# Fitting a Minibinder to an Acidic Surface

How can a small protein grip a surface crowded with carboxylates, groups that are costly to pull away from water? That was the problem posed by our target, the glycine cleavage system H protein from a Nitrospirota bacterium. All the structures and binding outcomes here were computed, and none was measured.

The target sequence: MHPDDRKYHKEHTWAKISGNRALVGITDHAQGSLGDIVFIELPEVDSSVEVGVEVTEIESTKTTASVISPLSGTIIRINELLDDSPEIINEAPYDNGWIFELELLDAGEAEDMMDSSDYSRFVEEEED

The starting binder, 74 residues long: SLADLLIRLRKFFKKEFKRSYEEGLEPLTEEEIERILSKYLSPEEAKRWAKVFFRMFEKMEKKAEKEKKKRKKQ

The two are predicted to dock like this:
């Protein structure tokens, strides 16, 4: 359900880390809870972000949700397809549904993130 | 479905913004968007989505101004 090749944050974002860079999106659990996504405000390239801080918001039919950065860094790339097709996040949250890419400030922050097993257990406990 | 309706409205407003920007006209205000949305949505949803679509206009304008500056520097 949750891929093993990335790390997970308690605010339901994932980070796929490769070297000093990370792709970021929301989890399958998060997109399922949100329902149909209609709009996402994409962040700006070259913006600095801090771990735990809201980067942007997602607007679904049900609610507005924050996208919380799981790691600190500089946004070097955004998924521009989401401007016209935000439903990609519902369809493929771990693949084409990535939102932004970071150049990491401190790769050691990943040590505080959950692996897939820990995230699955975390989600089960929240549902209780 | 509500999702399909909102997606169509988003596409409509995106087109309207592009036309107004290209023609040098003032874009729709948040209040004007809300008034249009009230024909299709409840008052609460019209207010919510007017804010969302107006934010979309602001981002589109900022992006369009950046592209203008980029071309002038070339």
């Amino acid at each position: 359900m949750h891929p093993d090749d990335r790390k997970y944050h308690k605010e339901h974002t994932w980070a796929k880390i490769s070297g000093n860079r990370a792709l970021v999106g929301i989890t399958d659990h998060a997109q399922g809870s949100l329902g149909d996504i209609v709009f996402i405000e994409l962040p700006e390239v070259d913006s600095s972000v801090e771990v735990g801080v809201e980067v942007t918001e997602i607007e679904s039919t049900k609610t507005t949700a924050s996208v919380i950065s799981p790691l600190s860094g500089t946004i070097i790339r955004i998924n521009e397809l989401l401007d016209d097709s935000p439903e990609i996040i519902n369809e493929a949250p771990y693949d084409n549904g990535w939102i932004f890419e970071l150049e990491l400030l401190d790769a050691g922050e990943a040590e505080d993130m959950m692996d897939s097993s820990d995230y699955s257990r975390f989600v089960e406990e929240e549902e209780d | 479905s509500l999702a399909d309706l909102l997606i169509r409205l988003r596409k409509f407003f995106k087109k309207e913004f592009k036309r107004s920007y290209e023609e040098g006209l003032e874009p729709l205000t948040e209040e004007e968007i809300e008034r249009i949305l009230s024909k299709y949505l409840s008052p609460e949803e019209a207010k919510r989505w007017a804010k969302v679509f107006f934010r979309m206009f602001e981002k589109m304008e900022k992006k369009a101004e950046k592209e203008k500056k980029k071309r002038k520097k070339q």

On the target, nonpolar Val38 and Phe39 lay on a strand amid aspartates and glutamates. The binder met this surface with its first and third helices. A script chose substitutions in the binder, always building on the best sequence so far, which we'll call the working design.

## 1. Lys59→Tyr

Let's begin in helix 3, where Lys59 rested against target Glu41 and hydrogen-bonded to the backbone of target Leu42. When Lys59→Tyr was introduced, predicted binding improved.

Tyrosine kept those contacts, packed against the target's Phe39, Leu42 and Asp83, and hydrogen-bonded to that aspartate, which also gained a salt bridge from binder Lys63. A ring with a polar tip probably suited this mixed surface. This became the working design.

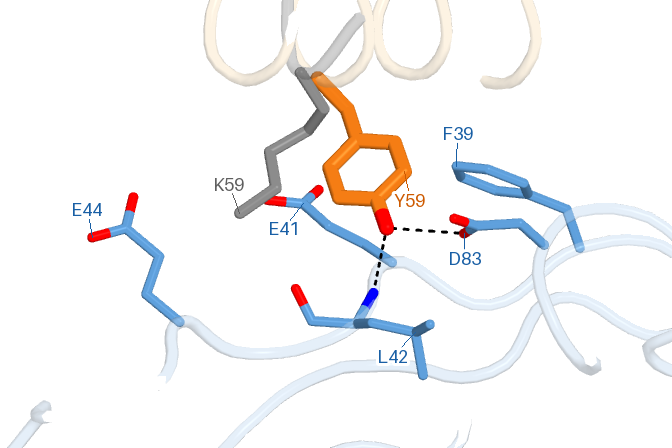
Lys59→Tyr, with the old side chain gray, the new one orange, and target Phe39, Glu41, Leu42 and Asp83 blue. Here and below, any dashes link polar atoms that lie close in one sampled model; the text follows the consensus of the predictions, so the two can differ.

## 2. Arg10→Asn

In helix 1, Arg10 hydrogen-bonded to the target backbone at Val38 and Asp84 and touched Pro86. The predicted outcome of Arg10→Asn was a large loss of binding.

Asparagine held on to target Val38 but reached neither Asp84 nor Pro86, and binder Lys14 lost its salt bridge. The side chain was probably too short to span the site.

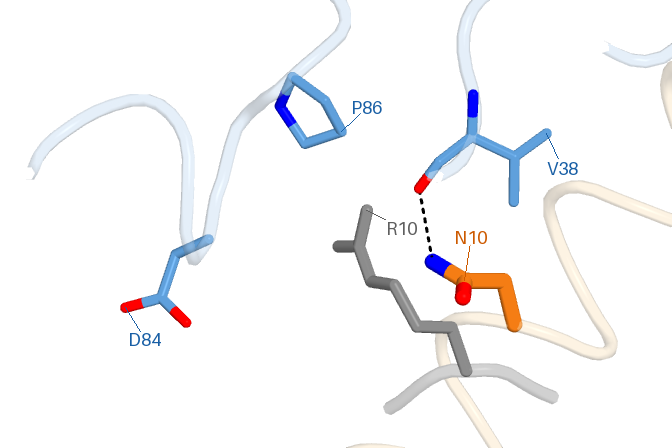
Arg10→Asn beside target Val38, Asp84 and Pro86.

## 3. Leu6→Asn, Val52→Gln, Met56→Lys

Leu6 in helix 1 covered target Val38, while Val52 and Met56 in helix 3 covered target Phe39. The sequence containing these substitutions was predicted to bind far more loosely.

No reliable arrangement of the complex emerged. Putting polar groups over the nonpolar patch was a plausible cause, though we couldn't blame any single substitution.

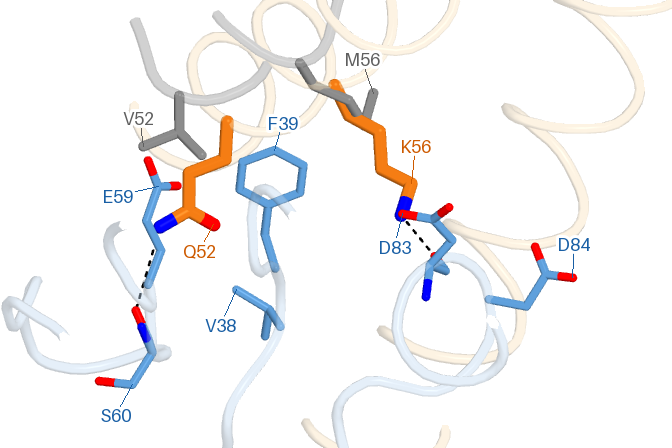
Met56→Lys and Val52→Gln, with target Val38, Phe39 and Glu59.

## 4. Val52→Arg, Met56→Phe, Lys62→Glu

Along helix 3, Val52 touched target Phe39 and Glu59, Met56 touched the same phenylalanine, and Lys62 grazed target Glu44. Under these substitutions, modelled binding was much worse.

Arg52 left target Phe39 and paired with Glu59, which lost its salt bridge to binder Arg48. Phe56 still met the target ring, and Glu62 found no lasting partner. The new arginine may have competed with the existing one, but its effect wasn't isolated.

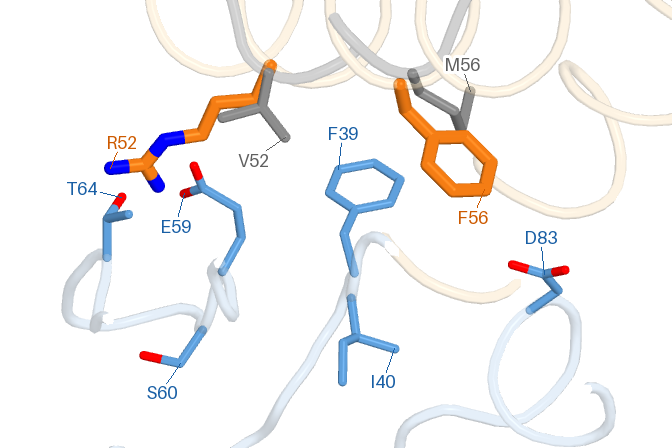
Val52→Arg and Met56→Phe near target Phe39 and Glu59.

## 5. Leu2→His, Met56→Asn, Lys63→Glu

Leu2, at the start of helix 1, leaned on target Thr61, Met56 lay on target Phe39, and Lys63 paired with target Asp83. Against the working design, the computed outcome was strongly negative for binding.

His2 and Asn56 kept their predecessors' neighbours, but Glu63 lost the salt bridge. Reversing that charge and placing an amide on the aromatic ring could both have contributed.

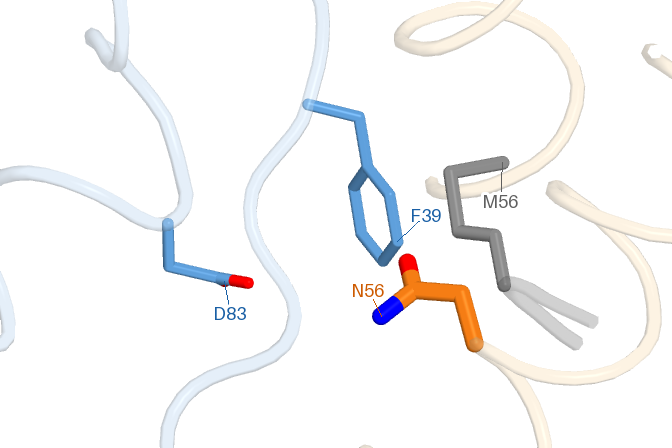
Met56→Asn with target Phe39 and Asp83.

## 6. Arg10→Met

Here the arginine linking the target backbone at Val38 and Asp84 gave way to a long, uncharged side chain. For predicted binding, Arg10→Met was harmful.

Methionine settled against target Val38, but its side chain had no hydrogen bond to donate. Packing alone apparently couldn't replace arginine's charged tip.

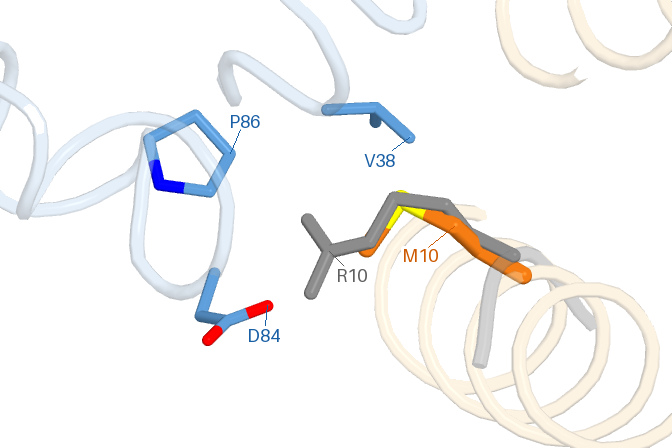
Arg10→Met alongside target Val38, Asp84 and Pro86.

## 7. Arg55→Lys, Met56→Trp, Lys66→Tyr

In helix 3, Arg55 formed salt bridges with target Glu57 and Glu59, Met56 contacted target Phe39, and Lys66 paired with target Glu44. When these substitutions entered the working design, predicted binding declined sharply.

Lys55 retained only target Glu57, and Tyr66 made no stable contact. Trp56 lay on target Phe39, while binder Tyr59 lost touch with it. Lost charge pairing and crowding around the ring were both possible explanations.

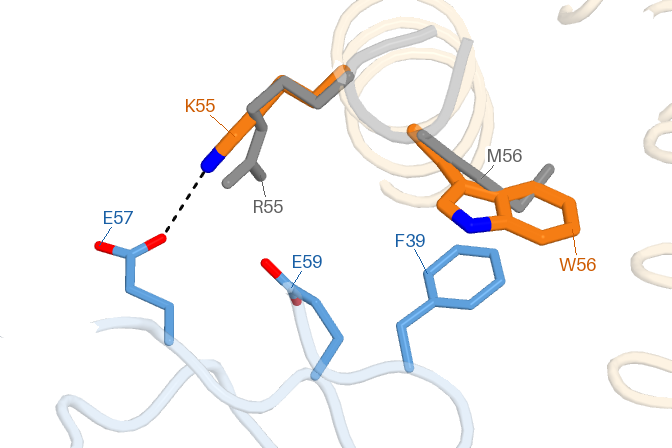
Arg55→Lys and Met56→Trp with target Phe39, Glu57 and Glu59.

## 8. Arg10→Glu

This substitution reversed the charge of the residue that contacted target Val38, Asp84 and Pro86. The computed outcome for engagement of the target was a loss.

Glutamate rested on target Val38 without the backbone hydrogen bonds, and its charge probably sat poorly near Asp84. Yet neutral asparagine had fared worse, a difference the contacts didn't clearly explain.

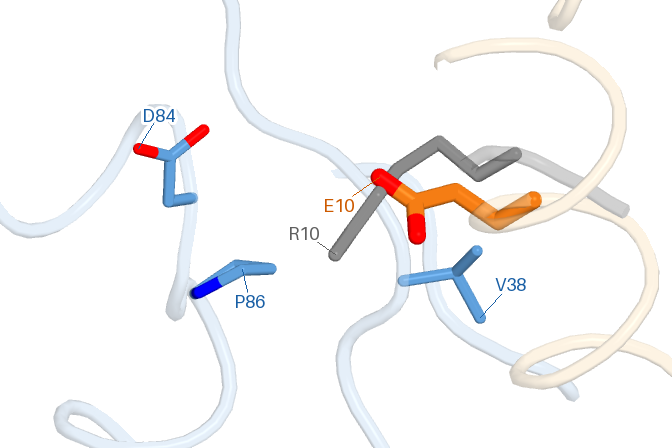
Arg10→Glu near target Val38, Asp84 and Pro86.

## 9. Val52→Ile, Lys62→Leu, Lys63→Tyr

Val52 sat against target Phe39 and Glu59, Lys62 brushed target Glu44, and Lys63 bridged to target Asp83. The sequence carrying these substitutions was expected to bind much more loosely.

Isoleucine preserved valine's contacts, but neither Leu62 nor Tyr63 engaged steadily, and binder Tyr59 came off target Phe39. The missing salt bridge, disturbed packing, or both may have been responsible.

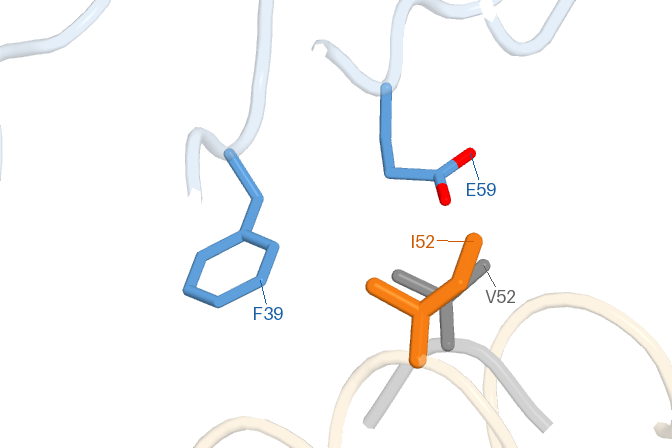
Val52→Ile beside target Phe39 and Glu59.

## 10. Arg10→Lys

Now lysine replaced the arginine that hydrogen-bonded to target Val38 and Asp84. Under Arg10→Lys, predicted binding was essentially unaffected.

Lysine packed against target Val38 and bonded to its backbone, although the Asp84 and Pro86 contacts disappeared. Taken with asparagine, methionine and glutamate, this suggested that a long, positive hydrogen-bond donor mattered more than those particular contacts. The working design kept arginine.

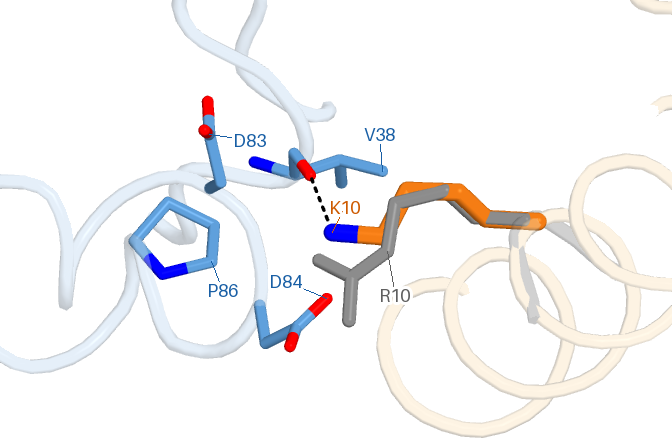
Arg10→Lys with target Val38, Asp83, Asp84 and Pro86.

## 11. Arg48→His, Met56→Val, Lys66→His

Arg48 in helix 3 paired with target Glu59 and hydrogen-bonded to the target backbone at Ser60, Thr61 and Thr63. Met56 touched target Phe39, and Lys66 paired with target Glu44. Compared with the working design, the computed result was heavily negative for binding.

His48 only skimmed target Glu59 and Thr64, Val56 stayed on the phenylalanine, and His66 lost the salt bridge. Histidine was probably too short and too weakly charged for these roles, though its share was uncertain.

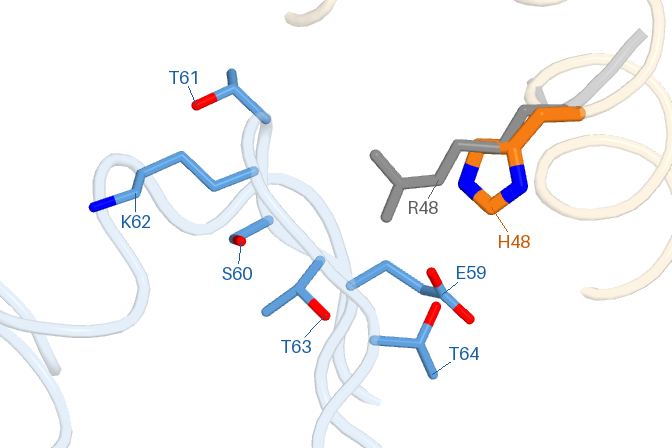
Arg48→His and the target segment from Glu59 to Thr64.

## 12. Leu6→Met, Val52→Lys, Tyr59→Met

Leu6 and Val52 covered target Val38 and Phe39, while Tyr59 contacted target Phe39, Glu41, Leu42 and Asp83. For modelled binding, these substitutions were very harmful.

The binder couldn't be placed with confidence, so we had no new contacts to read. Removing the tyrosine and setting a charge against the nonpolar patch were reasonable suspects.

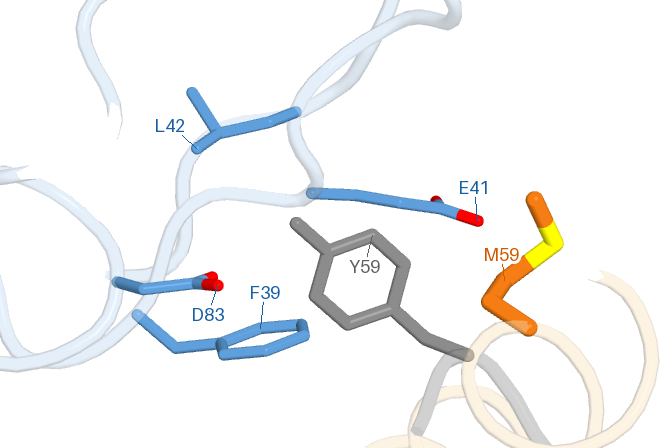
Tyr59→Met with target Phe39, Glu41, Leu42 and Asp83.

## 13. Ile7→Tyr, Glu26→Gly, Lys47→Glu

Ile7 sat in helix 1, Glu26 in a loop and Lys47 in helix 3, and none touched the target consistently. When these substitutions were introduced, predicted binding improved.

Tyr7 hydrogen-bonded to the backbone of target Ile37 and packed against target Val38, while Gly26 and Glu47 remained unengaged. The tyrosine offered the most visible explanation, but it was never tested alone. All three were carried into the new working design.

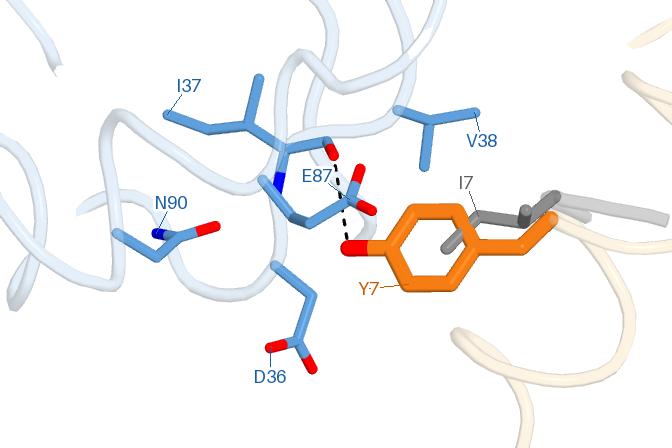
Ile7→Tyr among target Asp36, Ile37, Val38, Glu87 and Asn90.

## 14. Lys18→Arg, Glu34→Tyr, Lys66→Arg

Lys18 in helix 1 and Glu34 in helix 2 had no regular target partner, whereas Lys66 paired with target Glu44. The predicted outcome for binding was little or no change.

Arg66 maintained that pairing and added packing, while binder Arg55 lost its bridge to target Glu57. Arg18 and Tyr34 stayed off the interface. Either positive residue seemed acceptable at position 66, and the working design stood.

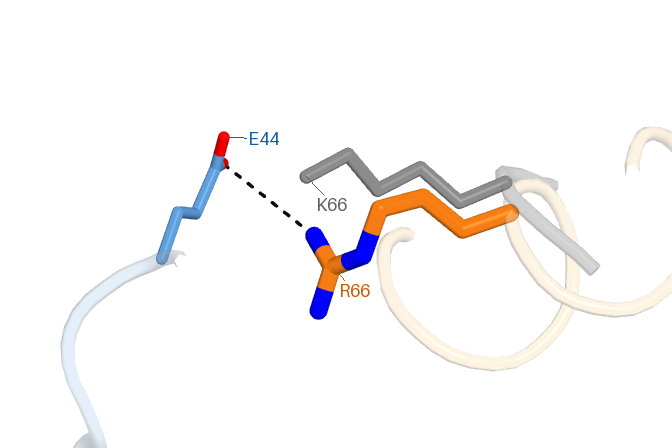
Lys66→Arg beside target Glu44.

## 15. Arg10→Met, Arg55→Val, Lys62→Leu

Arg10 still held the target backbone at Val38 and Asp84. In this working design, Arg55 paired with target Glu41, Glu57 and Glu59, and Lys62 with target Glu44. The substituted sequence was predicted to bind far less tightly.

Met10 touched target Phe39, Val55 made only glancing contact, and Leu62 made none that lasted. Methionine alone had cost less in the earlier working design, so the vanished salt bridges probably added to the damage.

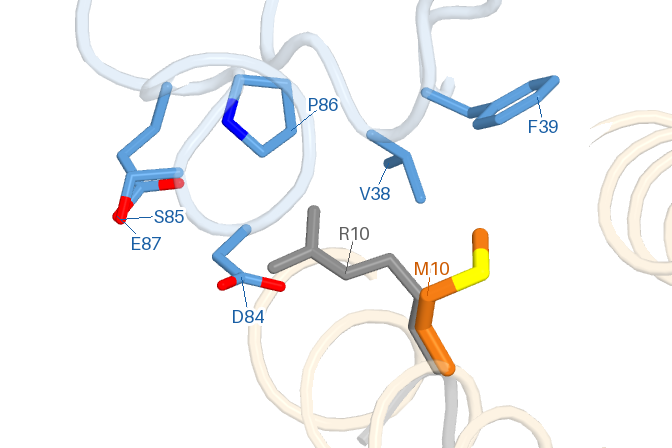
Arg10→Met near target Val38, Phe39, Asp84 and Pro86.

## 16. Arg48→Leu, Tyr59→Phe, Lys63→Phe

Arg48 gripped target Glu59 and the backbone just beyond it, Tyr59 hydrogen-bonded to target Leu42 and Asp83, and Lys63 paired with that aspartate. Under these substitutions, expected binding was far worse.

The modelling gave no trustworthy placement. Each substitution removed a hydrogen-bonding group, so the binder may have lost the polar contacts that oriented it.

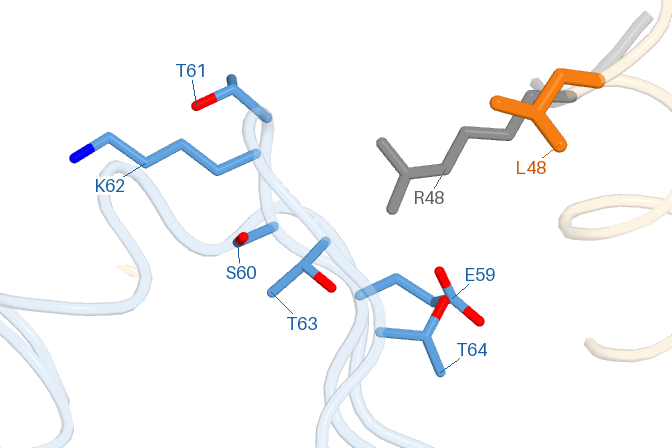
Arg48→Leu laid onto the earlier design's pose, with target Glu59 through Thr64.

## 17. Leu6→Phe, Lys62→Arg, Lys63→Ser

Leu6 rested on target Val38, while Lys62 and Lys63 paired with target Glu44 and Asp83, respectively. Relative to the working design, the computed effect on binding was strongly negative.

Phe6 remained on target Val38, Arg62 switched to target Glu41, and Ser63 had no steady partner. Binder Val52 also lost target Phe39. The larger ring may have shifted the packing, but we couldn't separate that from the altered salt bridges.

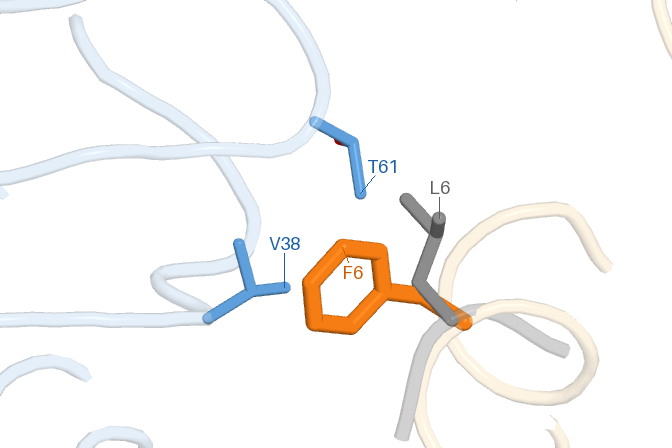
Leu6→Phe with target Val38 and Thr61.

## 18. Leu5→Thr, Lys11→Arg, Lys70→Ala

Leu5 and Lys11 in helix 1 and Lys70 in helix 3 made no persistent contact with the target. For predicted binding, these substitutions were largely inconsequential.

Their replacements made none either, which probably explained the result. The working design was retained.

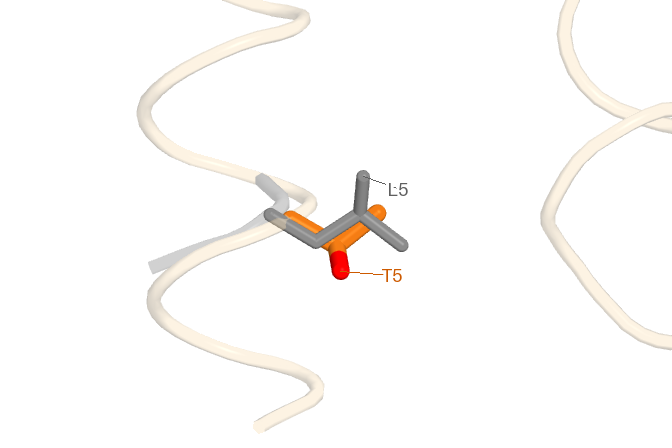
Leu5→Thr, with no target residue close enough to be drawn.

## What the predictions favored

The best overall was design 13, which combined Lys59→Tyr with Ile7→Tyr, Glu26→Gly and Lys47→Glu. Its interface was modelled with confidence, and its predicted binding was far better than that of the starting binder.

Its sequence: SLADLLYRLRKFFKKEFKRSYEEGLGPLTEEEIERILSKYLSPEEAERWAKVFFRMFEYMEKKAEKEKKKRKKQ

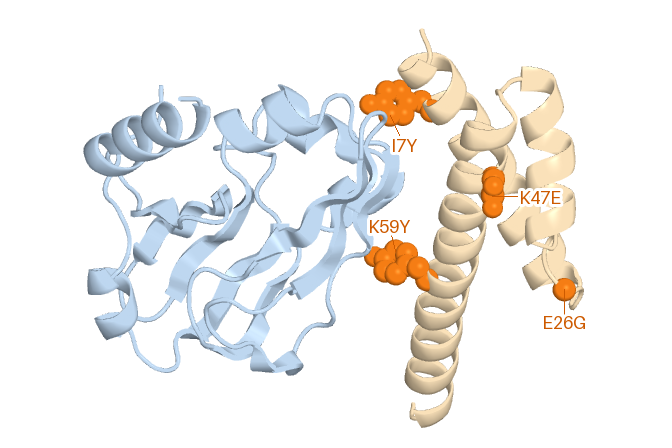
The whole final complex, with the target pale blue, the binder pale orange, and side chains that differ from the start as orange spheres.

So what did this target want? The predictions favored nonpolar cover for its Val38 and Phe39, supplied by binder Leu6, Trp49, Val52 and Met56. Beside that patch they favored tyrosine, able both to pack and to hydrogen-bond, at binder position 59 and probably at 7. Binder position 10 did best with a long, positive donor, either arginine or lysine.

Around this centre, they favored positive side chains facing the target's acids: binder Arg48, Arg55, Lys62 and Lys63, with lysine or arginine at 66. They argued against removing those charges or putting polar or bulkier residues at binder positions 6, 52 and 56, although this evidence came from grouped substitutions. The preferred binder had a snug nonpolar centre, surrounded by side chains long enough to reach the target's carboxylates and exposed backbone.